The starting design is a 119-residue nanobody set against bacterial riboflavin synthase. Residues are numbered sequentially along each chain, not by an antibody scheme. All structures and binding effects here come from computation rather than measurement.

Target sequence: MFTGLIEQVGTIERIERREDGLGIRIRCALHPYKLGESIAVNGTCLTVKSFDEQQFEADASLETIDKTNLDSLEEGDRVHLERALALGDRLGGHMVTGHVDGVGSLIGRTPQGDYIRATFEVPRPLAPFLAPKGSISVNGVSLTVNTVAGTRFDVMLVPYTLDETTFGEMAEGAKVNLEVDILAKYVASLMGKPGVDAPEG

Starting nanobody: QVQLQESGGGLVQAGGSLRLSCAASGITIGSSPVAWYRQTPGKQRERIAIINLRGRIKYVDSVKGRFTISRDDAKNTMYLQMNSLIPEDTAVYYCNLYDPYYTGGGDFWGRGTQVTVSS

Co-folded model of the target and the binder:
Amino acid sequence: MFTGLIEQVGTIERIERREDGLGIRIRCALHPYKLGESIAVNGTCLTVKSFDEQQFEADASLETIDKTNLDSLEEGDRVHLERALALGDRLGGHMVTGHVDGVGSLIGRTPQGDYIRATFEVPRPLAPFLAPKGSISVNGVSLTVNTVAGTRFDVMLVPYTLDETTFGEMAEGAKVNLEVDILAKYVASLMGKPGVDAPEG
Amino acid sequence: QVQLQESGGGLVQAGGSLRLSCAASGITIGSSPVAWYRQTPGKQRERIAIINLRGRIKYVDSVKGRFTISRDDAKNTMYLQMNSLIPEDTAVYYCNLYDPYYTGGGDFWGRGTQVTVSS
């Protein structure tokens, strides 16, 4: 379980493509690790295979590759990193599982003072889970949805986010991992059941 | 109601020092990221110092070694100690608090305090 408050931007140091998945090595300063610990990489929950003070390695399955932007990564690319919550940690952002729901794209960036309004396109099946003032994870970063129009939503990127994530440098056309708010999934599931009313609002 | 209030600005001669303070009310600074920005007329605000979510301190090169950001949790206040001031440091200085736990957006700003460095 994660928060969408990333701890560090890491760098892809090595990618090894295999028939059964993807091996990645990421340069970063996150320590200490335990073998078998979960780390979100651009919002994708991966298991630490090996590590030292300067890097860790993780494997991604074919299913993970199919559902995420990890297959499009190249050596030198920068990625968002967050270690799994420990017991007693505060839940900033929102509940983030690290199970990516689909891949979207950045389609617009409009400066507004020190902020940037960013517009993202989502796969059509994810659109019903978007709500104004709701939460979404974009490459593992918890963002608040501003407006929704069809398969598009925009967010207001605050200065902290622009400076402490890859969003400050991200180009239009970039592919992003999306995880919709798990609360939206539960609400949608319950609305389909007899005797359960949708939340007002 | 969340408010950030800067103080300690003013006129100082080149080579001098100032200590800016920013008191928070209506919110606890805690471990939230805190930063100082400055702005000269006609330019965008520039972040010059930050303590981030992990407690890591970063400075822009133009102030590194001369400015020190800090905070005092007991006083709910952040600080910017500015030493060896030069005329290029003349600007309006803003404190910033980003609280990721704050419902409805947690990006808070002070109103700014003028720092003027004269020769």
């Amino acid at each position: 379980m994660f928060t969408g408050l990333i701890e560090q931007v890491g760098t892809i140091e090595r990618i090894e493509r295999r028939e059964d998945g993807l091996g990645i090595r990421i340069r970063c300063a996150l320590h200490p690790y335990k073998l078998g610990e979960s780390i979100a990489v651009n919002g994708t929950c991966l298991t630490v295979k090996s590590f030292d003070e300067q890097q860790f390695e993780a494997d991604a399955s074919l299913e993970t590759i199919d559902k995420t932007n990890l297959d499009s990564l190249e050596e030198g690319d920068r990625v968002h990193l967050e270690r799994a919550l420990a017991l007693g940690d505060r839940l900033g952002g929102h509940m983030v599982t690290g199970h990516v729901d689909g891949v979207g794209s950045l389609i617009g960036r409009t400066p507004q003072g020190d902020y940037i309004r960013a517009t993202f396109e989502v796969p059509r099946p994810l659109a019903p889970f978007l709500a104004p003032k709701g939460s979404i994870s974009v490459n593992g970063v918890s963002l608040t949805v501003n407006t929704v129009a069809g398969t598009r939503f925009d967010v207001m990127l605050v200065p902290y986010t622009l400076d402490e994530t890859t969003f400050g440098e991200m180009a239009e056309g970039a592919k992003v991992n999306l995880e919709v708010d798990i609360l939206a999934k539960y609400v949608a599931s319950l609305m389909g059941k007899p005797g359960v009313d949708a939340p007002e609002g | 109601q969340v408010q950030l209030q800067e103080s300690g600005g003013g006129l100082v001669q080149a080579g001098g020092s100032l200590r800016l303070s920013c008191a928070a009310s209506g919110i606890t600074i805690g471990s939230s990221p805190v930063a100082w920005y400055r702005q000269t007329p006609g330019k965008q605000r520039e972040r010059i110092a930050i303590i981030n979510l992990r407690g890591r301190i970063k400075y822009v090169d133009s102030v590194k070694g001369r400015f020190t950001i800090s905070r005092d949790d007991a006083k709910n206040t952040m600080y910017l100690q500015m030493n060896s001031l030069i005329p290029e440091d003349t600007a309006v200085y803003y404190c910033n608090l980003y609280d990721p736990y704050y419902t409805g957006g947690g990006d808070f700003w002070g109103r700014g305090t003028q720092v003027t460095v004269s020769s």

The nanobody gathers Pro33 (CDR1), Ile50 (CDR2) and Tyr98 (CDR3) around the target's helical Tyr160. Its CDR3 also reaches the target's Leu5, Tyr115, Val158 and the loop around Arg90. Binder residues Arg45, Arg47, Arg54 and Lys58 form salt bridges with acidic groups on the target.

## Variant 1: Asn52 to Gln

In CDR2, Asn52 only grazes the target's Tyr160 and Glu164. Would you expect Gln to improve, impair or maintain binding?

Prediction: It likely maintains binding. The longer amide packs against Glu164 and hydrogen-bonds to it, but binder Leu53 loses its backbone hydrogen bond to Tyr160. Gain and loss may cancel, and the starting design stays.

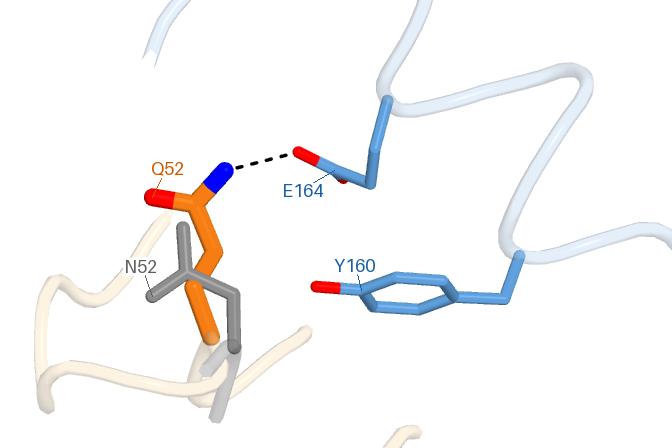
Asn52 to Gln beside Tyr160 and Glu164, with the old side chain gray, the new one orange and target residues blue. The close-ups each come from a single predicted structure, whose polar contacts are dashed; the text follows the consensus of the predictions, so the two can differ.

## Variant 2: Arg54 to Lys, Pro100 to Gln

Arg54 in CDR2 forms a salt bridge with target Glu7 and lies near the like-charged target Arg83. Pro100 in CDR3 rests on target Leu5. What consequence do these mutations have for modelled binding?

Prediction: Binding becomes weaker, and no reliable pose emerges. Lysine's shorter reach or the loss of proline's stiffness could be responsible. Neither mutation is kept.

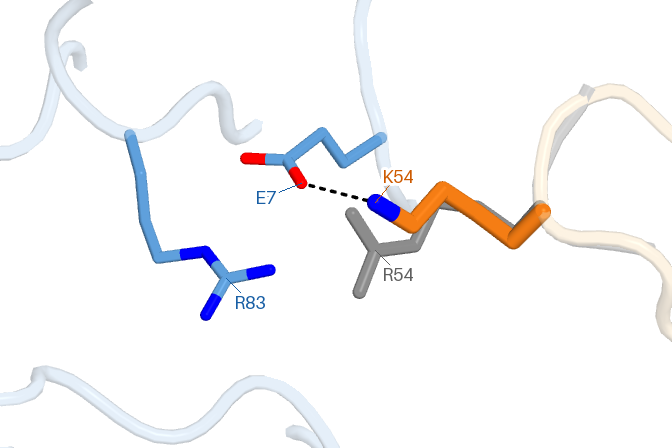
Arg54 to Lys, with target Glu7 and Arg83.

## Variant 3: Pro33 to Leu, Lys58 to Asn

Pro33 lies against target Tyr160, while Lys58 in CDR2 pairs with target Glu164. Does this variant retain less predicted affinity than the best design so far?

Prediction: Yes, far less, and its placement is uncertain. Leucine may crowd Tyr160, and neutral asparagine cannot form a salt bridge, but the two effects cannot be separated. Both mutations are dropped.

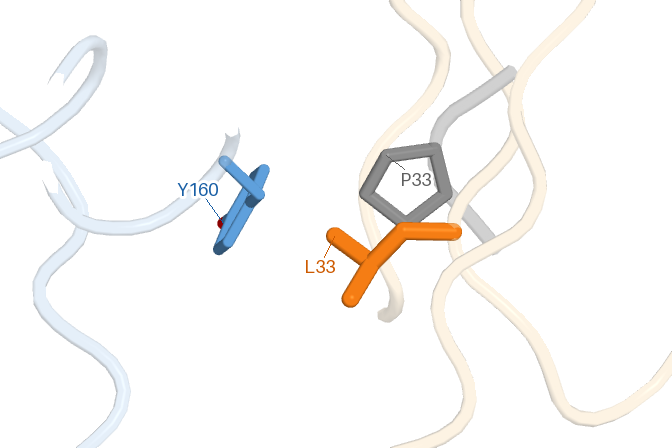
Pro33 to Leu, with target Tyr160.

## Variant 4: Pro100 to Arg

This mutation alone replaces the proline resting on target Leu5. Is it likely to improve, impair or maintain binding?

Prediction: It likely impairs binding. Arginine still lies against Leu5, so the contacts do not explain the decline. Perhaps proline's ring helps hold CDR3 in shape. Pro100 stays.

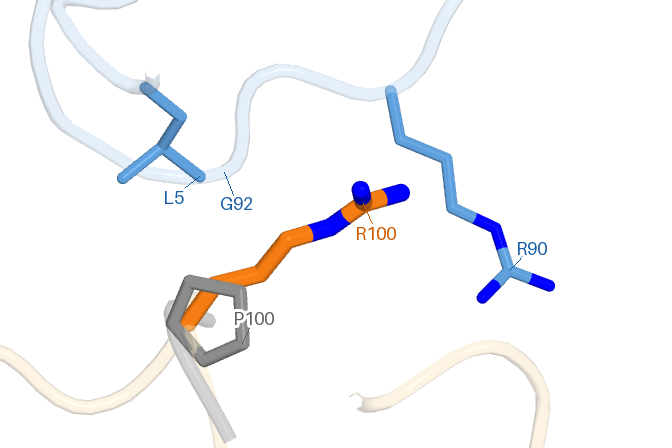
Pro100 to Arg, with target Leu5, Arg90 and Gly92.

## Variant 5: Asp107 to Tyr

Asp107 in CDR3 hydrogen-bonds to target Tyr115 and touches target Val158. What does tyrosine do to computed binding?

Prediction: Binding becomes weaker. The ring covers target Val158, Pro159 and Tyr160 and hydrogen-bonds to the Tyr160 backbone. However, the bond to Tyr115 disappears and binder Tyr98 loses touch with Val158, which may outweigh the added surface. Asp107 stays.

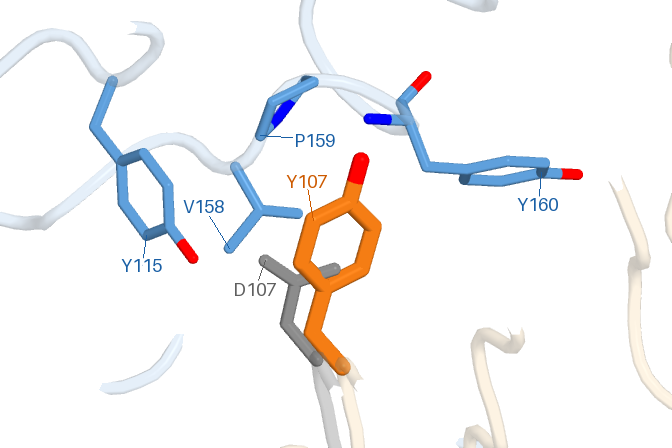
Asp107 to Tyr, with target Tyr115, Val158, Pro159 and Tyr160.

## Variant 6: Tyr101 to Arg

Tyr101 in CDR3 lies along the target's Arg90, Leu91 and Gly92. Does the arginine variant hold less modelled affinity than the best design so far?

Prediction: No, it holds about the same. Arginine touches Gly92 and brings its charge close to Arg90, while binder Leu53 loses its backbone bond to target Tyr160. This tolerance suggests that the tyrosine ring contributes little. The mutation is not carried forward.

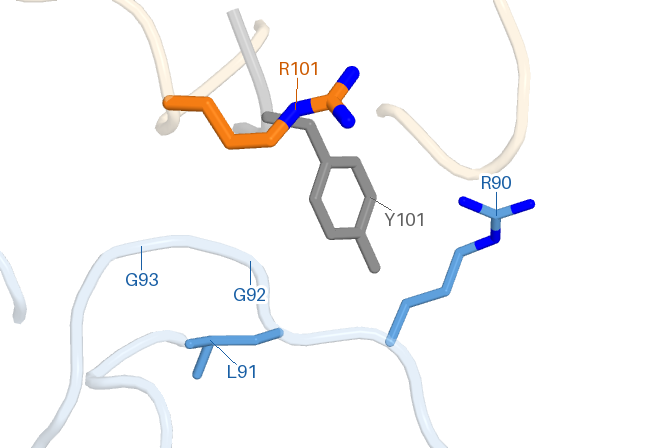
Tyr101 to Arg, with target Arg90, Leu91, Gly92 and Gly93.

## Variant 7: Leu53 to Met

Leu53 in CDR2 touches target Leu5, and its backbone hydrogen-bonds to target Tyr160. Estimate whether methionine improves, impairs or maintains binding.

Prediction: It likely maintains binding. Methionine keeps both interactions and adds packing against Tyr160. One flexible hydrophobic side chain seems to serve about as well as the other, and Leu53 stays.

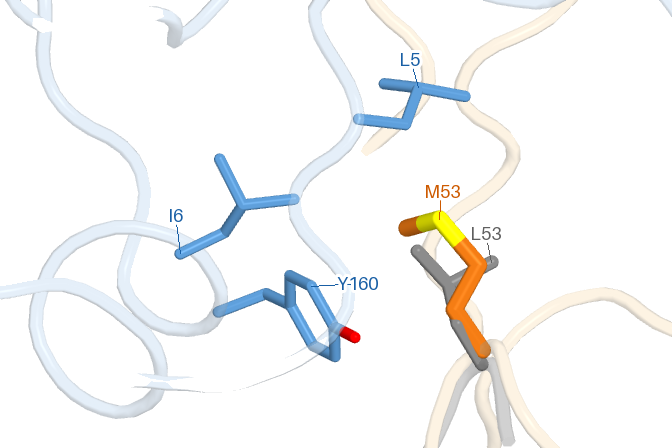
Leu53 to Met, with target Leu5, Ile6 and Tyr160.

## Variant 8: Pro33 to Phe

Here the proline against target Tyr160 becomes an aromatic residue. What follows for predicted binding?

Prediction: Binding becomes far weaker, with no dependable pose. Aromatic rings can stack, but this space is probably too tight for another, which would also fit the earlier leucine result. Phenylalanine is set aside.

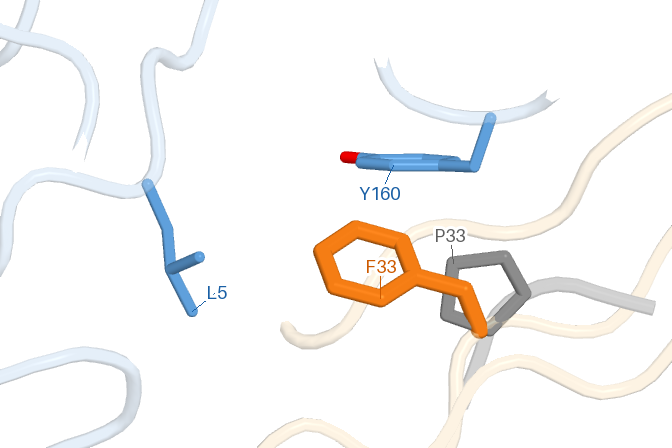
Pro33 to Phe, with target Leu5 and Tyr160.

## Variant 9: Asn52 to Trp, Asp107 to Gln

Asn52 sits at the edge of target Tyr160 and Glu164, and Asp107 bonds to target Tyr115. Is this variant expected to retain less affinity than the best design so far?

Prediction: Yes, much less, and it finds no convincing position on the target. Tryptophan may be too bulky, or glutamine a poorer partner for Tyr115. Neither can be blamed individually, and neither is kept.

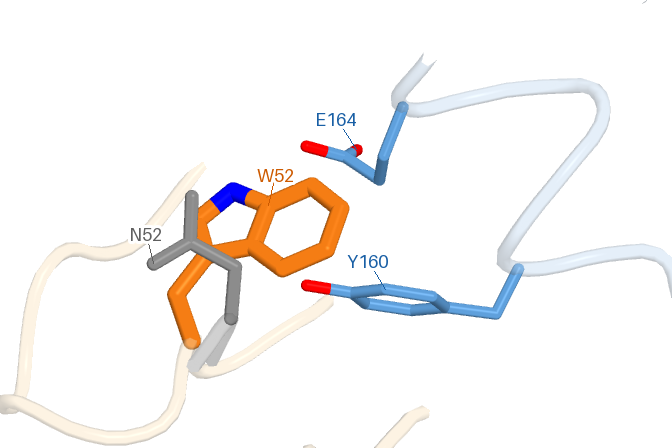
Asn52 to Trp, with target Tyr160 and Glu164 and the variant laid onto the earlier design's pose.

## Variant 10: Tyr98 to Leu

Tyr98 spans the target's Val158 and Tyr160. Would you expect leucine to improve, impair or maintain binding?

Prediction: It likely impairs binding. Leucine reaches only Tyr160. Further along CDR3, Pro100 leaves target Leu5, and Tyr101 leaves target Arg90 and Leu91. The broad ring may therefore both cover the target and support its own loop. Tyr98 stays.

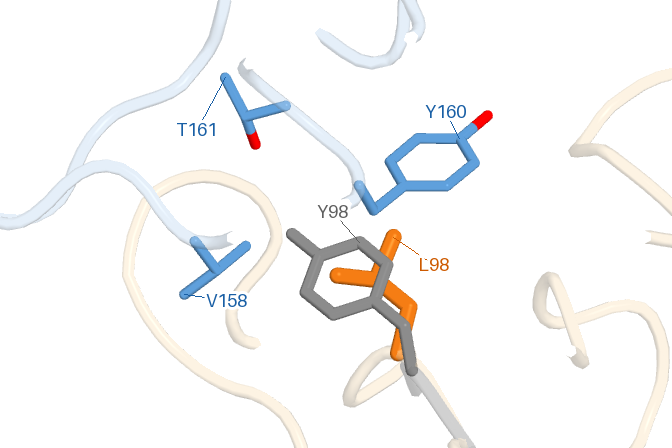
Tyr98 to Leu, with target Val158, Tyr160 and Thr161.

## Variant 11: Pro33 to Ala

The proline touching target Tyr160 now becomes alanine. What consequence does this have for modelled binding?

Prediction: Binding becomes stronger. Alanine still touches Tyr160, and binder Asn52 now packs against that ring and hydrogen-bonds to target Glu164. Binder Ser31 gains a hydrogen bond to target Arg90. A smaller residue plausibly lets the neighboring loops settle closer, the reverse of the crowding inferred for larger ones. This becomes the best design so far.

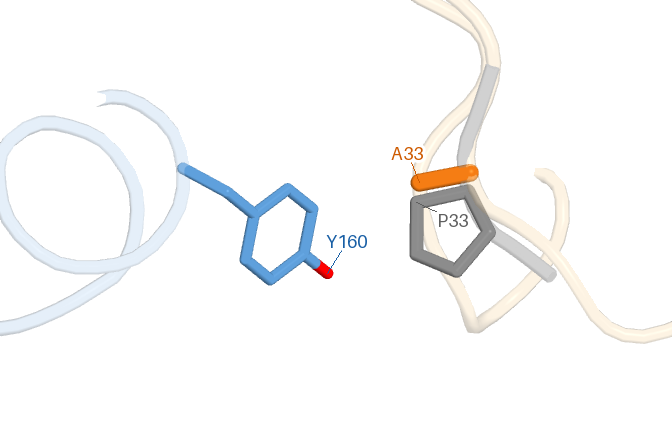
Pro33 to Ala, with target Tyr160.

## Variant 12: Gly105 to Leu

Gly105 in CDR3 makes no lasting contact with the target. With leucine here, is predicted affinity lower than in the Ala33 design?

Prediction: No, it is higher. Leucine lies across target Tyr115, Met156 and Val158, probably burying a hydrophobic patch that glycine leaves open. Binder Asp107 gains packing against Tyr115, and binder Arg54 switches its salt bridge from target Glu7 to Glu82. Leu105 is carried forward with Ala33.

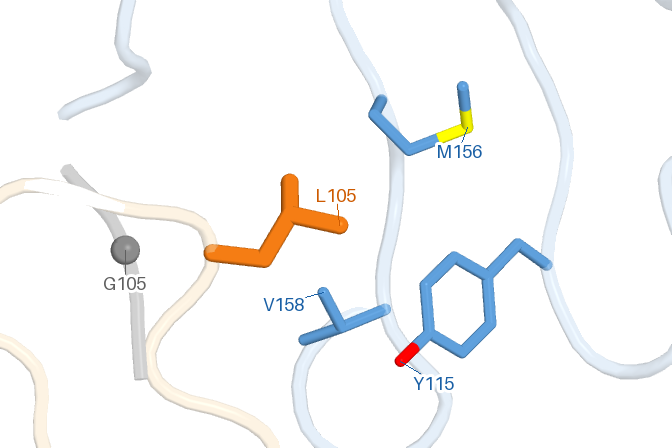
Gly105 to Leu, with target Tyr115, Met156 and Val158 and the old binder laid onto the new pose.

## Variant 13: Ser31 to Thr, Tyr101 to Ala

In the best design so far, Ser31 in CDR1 just brushes target Arg90. Tyr101 hydrogen-bonds to Arg90 and rests on it and target Gly92. Estimate whether the pair improves, impairs or maintains binding.

Prediction: It likely improves binding, though the contacts do not show why. Threonine only brushes Arg90, and alanine makes no persistent contact. Binder Arg47 and Pro100 also lose their packing against target Asp163 and Leu5, respectively. Neither mutation can take sole credit, and both are carried forward.

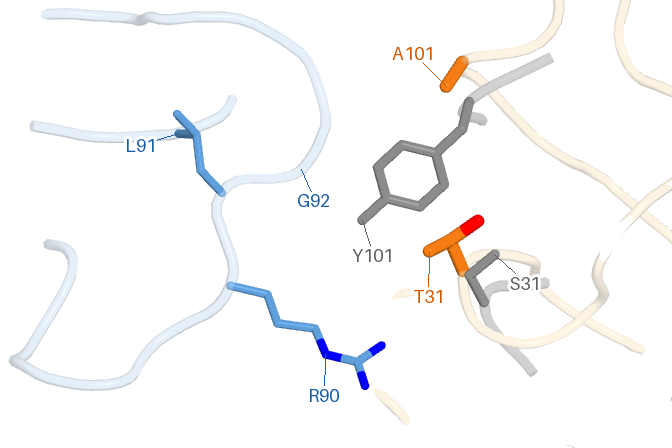
Tyr101 to Ala and Ser31 to Thr, with target Arg90, Leu91 and Gly92.

## Variant 14: Leu53 to Pro, Tyr102 to Phe

Leu53 now touches target Leu5 and Tyr160 and keeps its backbone bond to the latter. Tyr102 in CDR3 has no regular target contact. How do these mutations affect computed binding?

Prediction: Binding becomes weaker. Proline, which has no backbone NH to donate, keeps only the Leu5 contact, and phenylalanine gains none. Binder Asn52 loses its hold on target Tyr160 and Glu164. Binder Pro100 regains Leu5, and framework Trp109 regains target Tyr115 and Pro159, apparently without compensating. Proline is the likelier cause, though it is not tested alone. Both mutations are dropped.

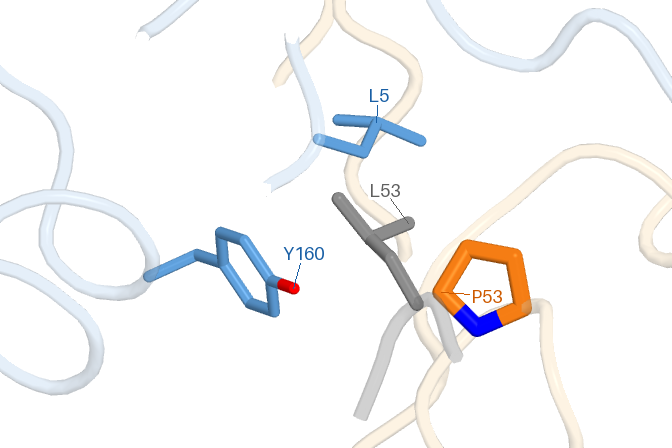
Leu53 to Pro, with target Leu5 and Tyr160.

## Variant 15: Gly30 to Lys, Asp107 to Leu

The backbone of Gly30 in CDR1 hydrogen-bonds to target Arg90. Asp107 bonds to target Tyr115 and packs against it and Val158. Does this variant retain less predicted affinity than the best design so far?

Prediction: Yes, it retains less. Lysine makes no stable contact, while leucine touches target Tyr115 and Pro159 but cannot hydrogen-bond through its side chain. Either lost bond could explain the decline, despite binder Arg47 regaining contact with target Asp163. Neither mutation is kept.

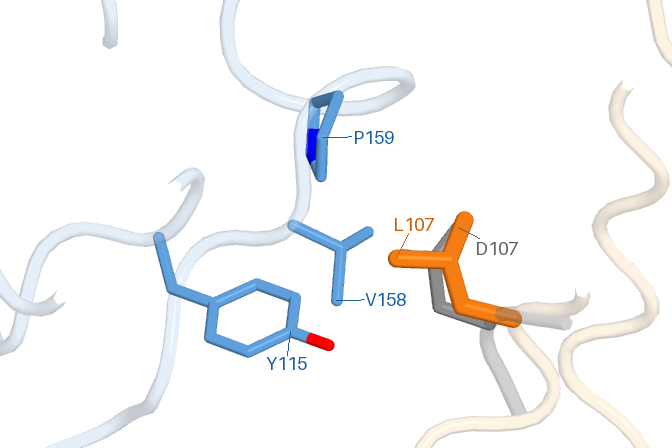
Asp107 to Leu, with target Tyr115, Val158 and Pro159.

## The best design overall

Variant 13 is the best, carrying Ser31 to Thr, Pro33 to Ala, Tyr101 to Ala and Gly105 to Leu. Its predicted binding is far better than the starting design's, and its interface is modelled with confidence.

Final nanobody: QVQLQESGGGLVQAGGSLRLSCAASGITIGTSAVAWYRQTPGKQRERIAIINLRGRIKYVDSVKGRFTISRDDAKNTMYLQMNSLIPEDTAVYYCNLYDPAYTGLGDFWGRGTQVTVSS

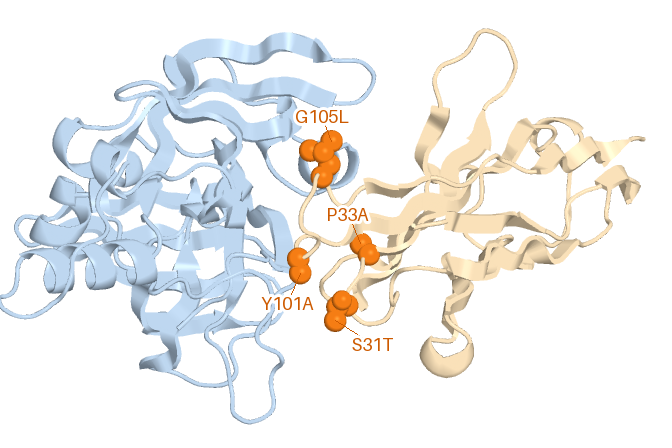
The whole final complex, with the target pale blue, the binder pale orange and side chains that differ from the start as orange spheres.

## What this target wants

The predictions favor a close fit around target Tyr160, supplied by binder Ala33, Ile50, Asn52, Leu53 and Tyr98. Position 33 does best when small, and 98 prefers tyrosine to leucine. Position 53 suits leucine or methionine, with its backbone free to hydrogen-bond.

On the target's Tyr115, Met156 and Val158 patch, they favor hydrophobic leucine at binder position 105 beside hydrogen-bonding aspartate at 107. Around the edge, the favored design pairs Arg47 and Lys58 with target Glu164, Arg54 with target Glu7, and the Gly30 backbone with target Arg90. Binder position 101 appears not to need a large side chain.

The predictions argue against bulk at binder position 33, replacing Pro100 or Asp107 and, less certainly, proline at 53. Extra contacts alone do not ensure a modelled gain, especially when they displace an existing hydrogen bond.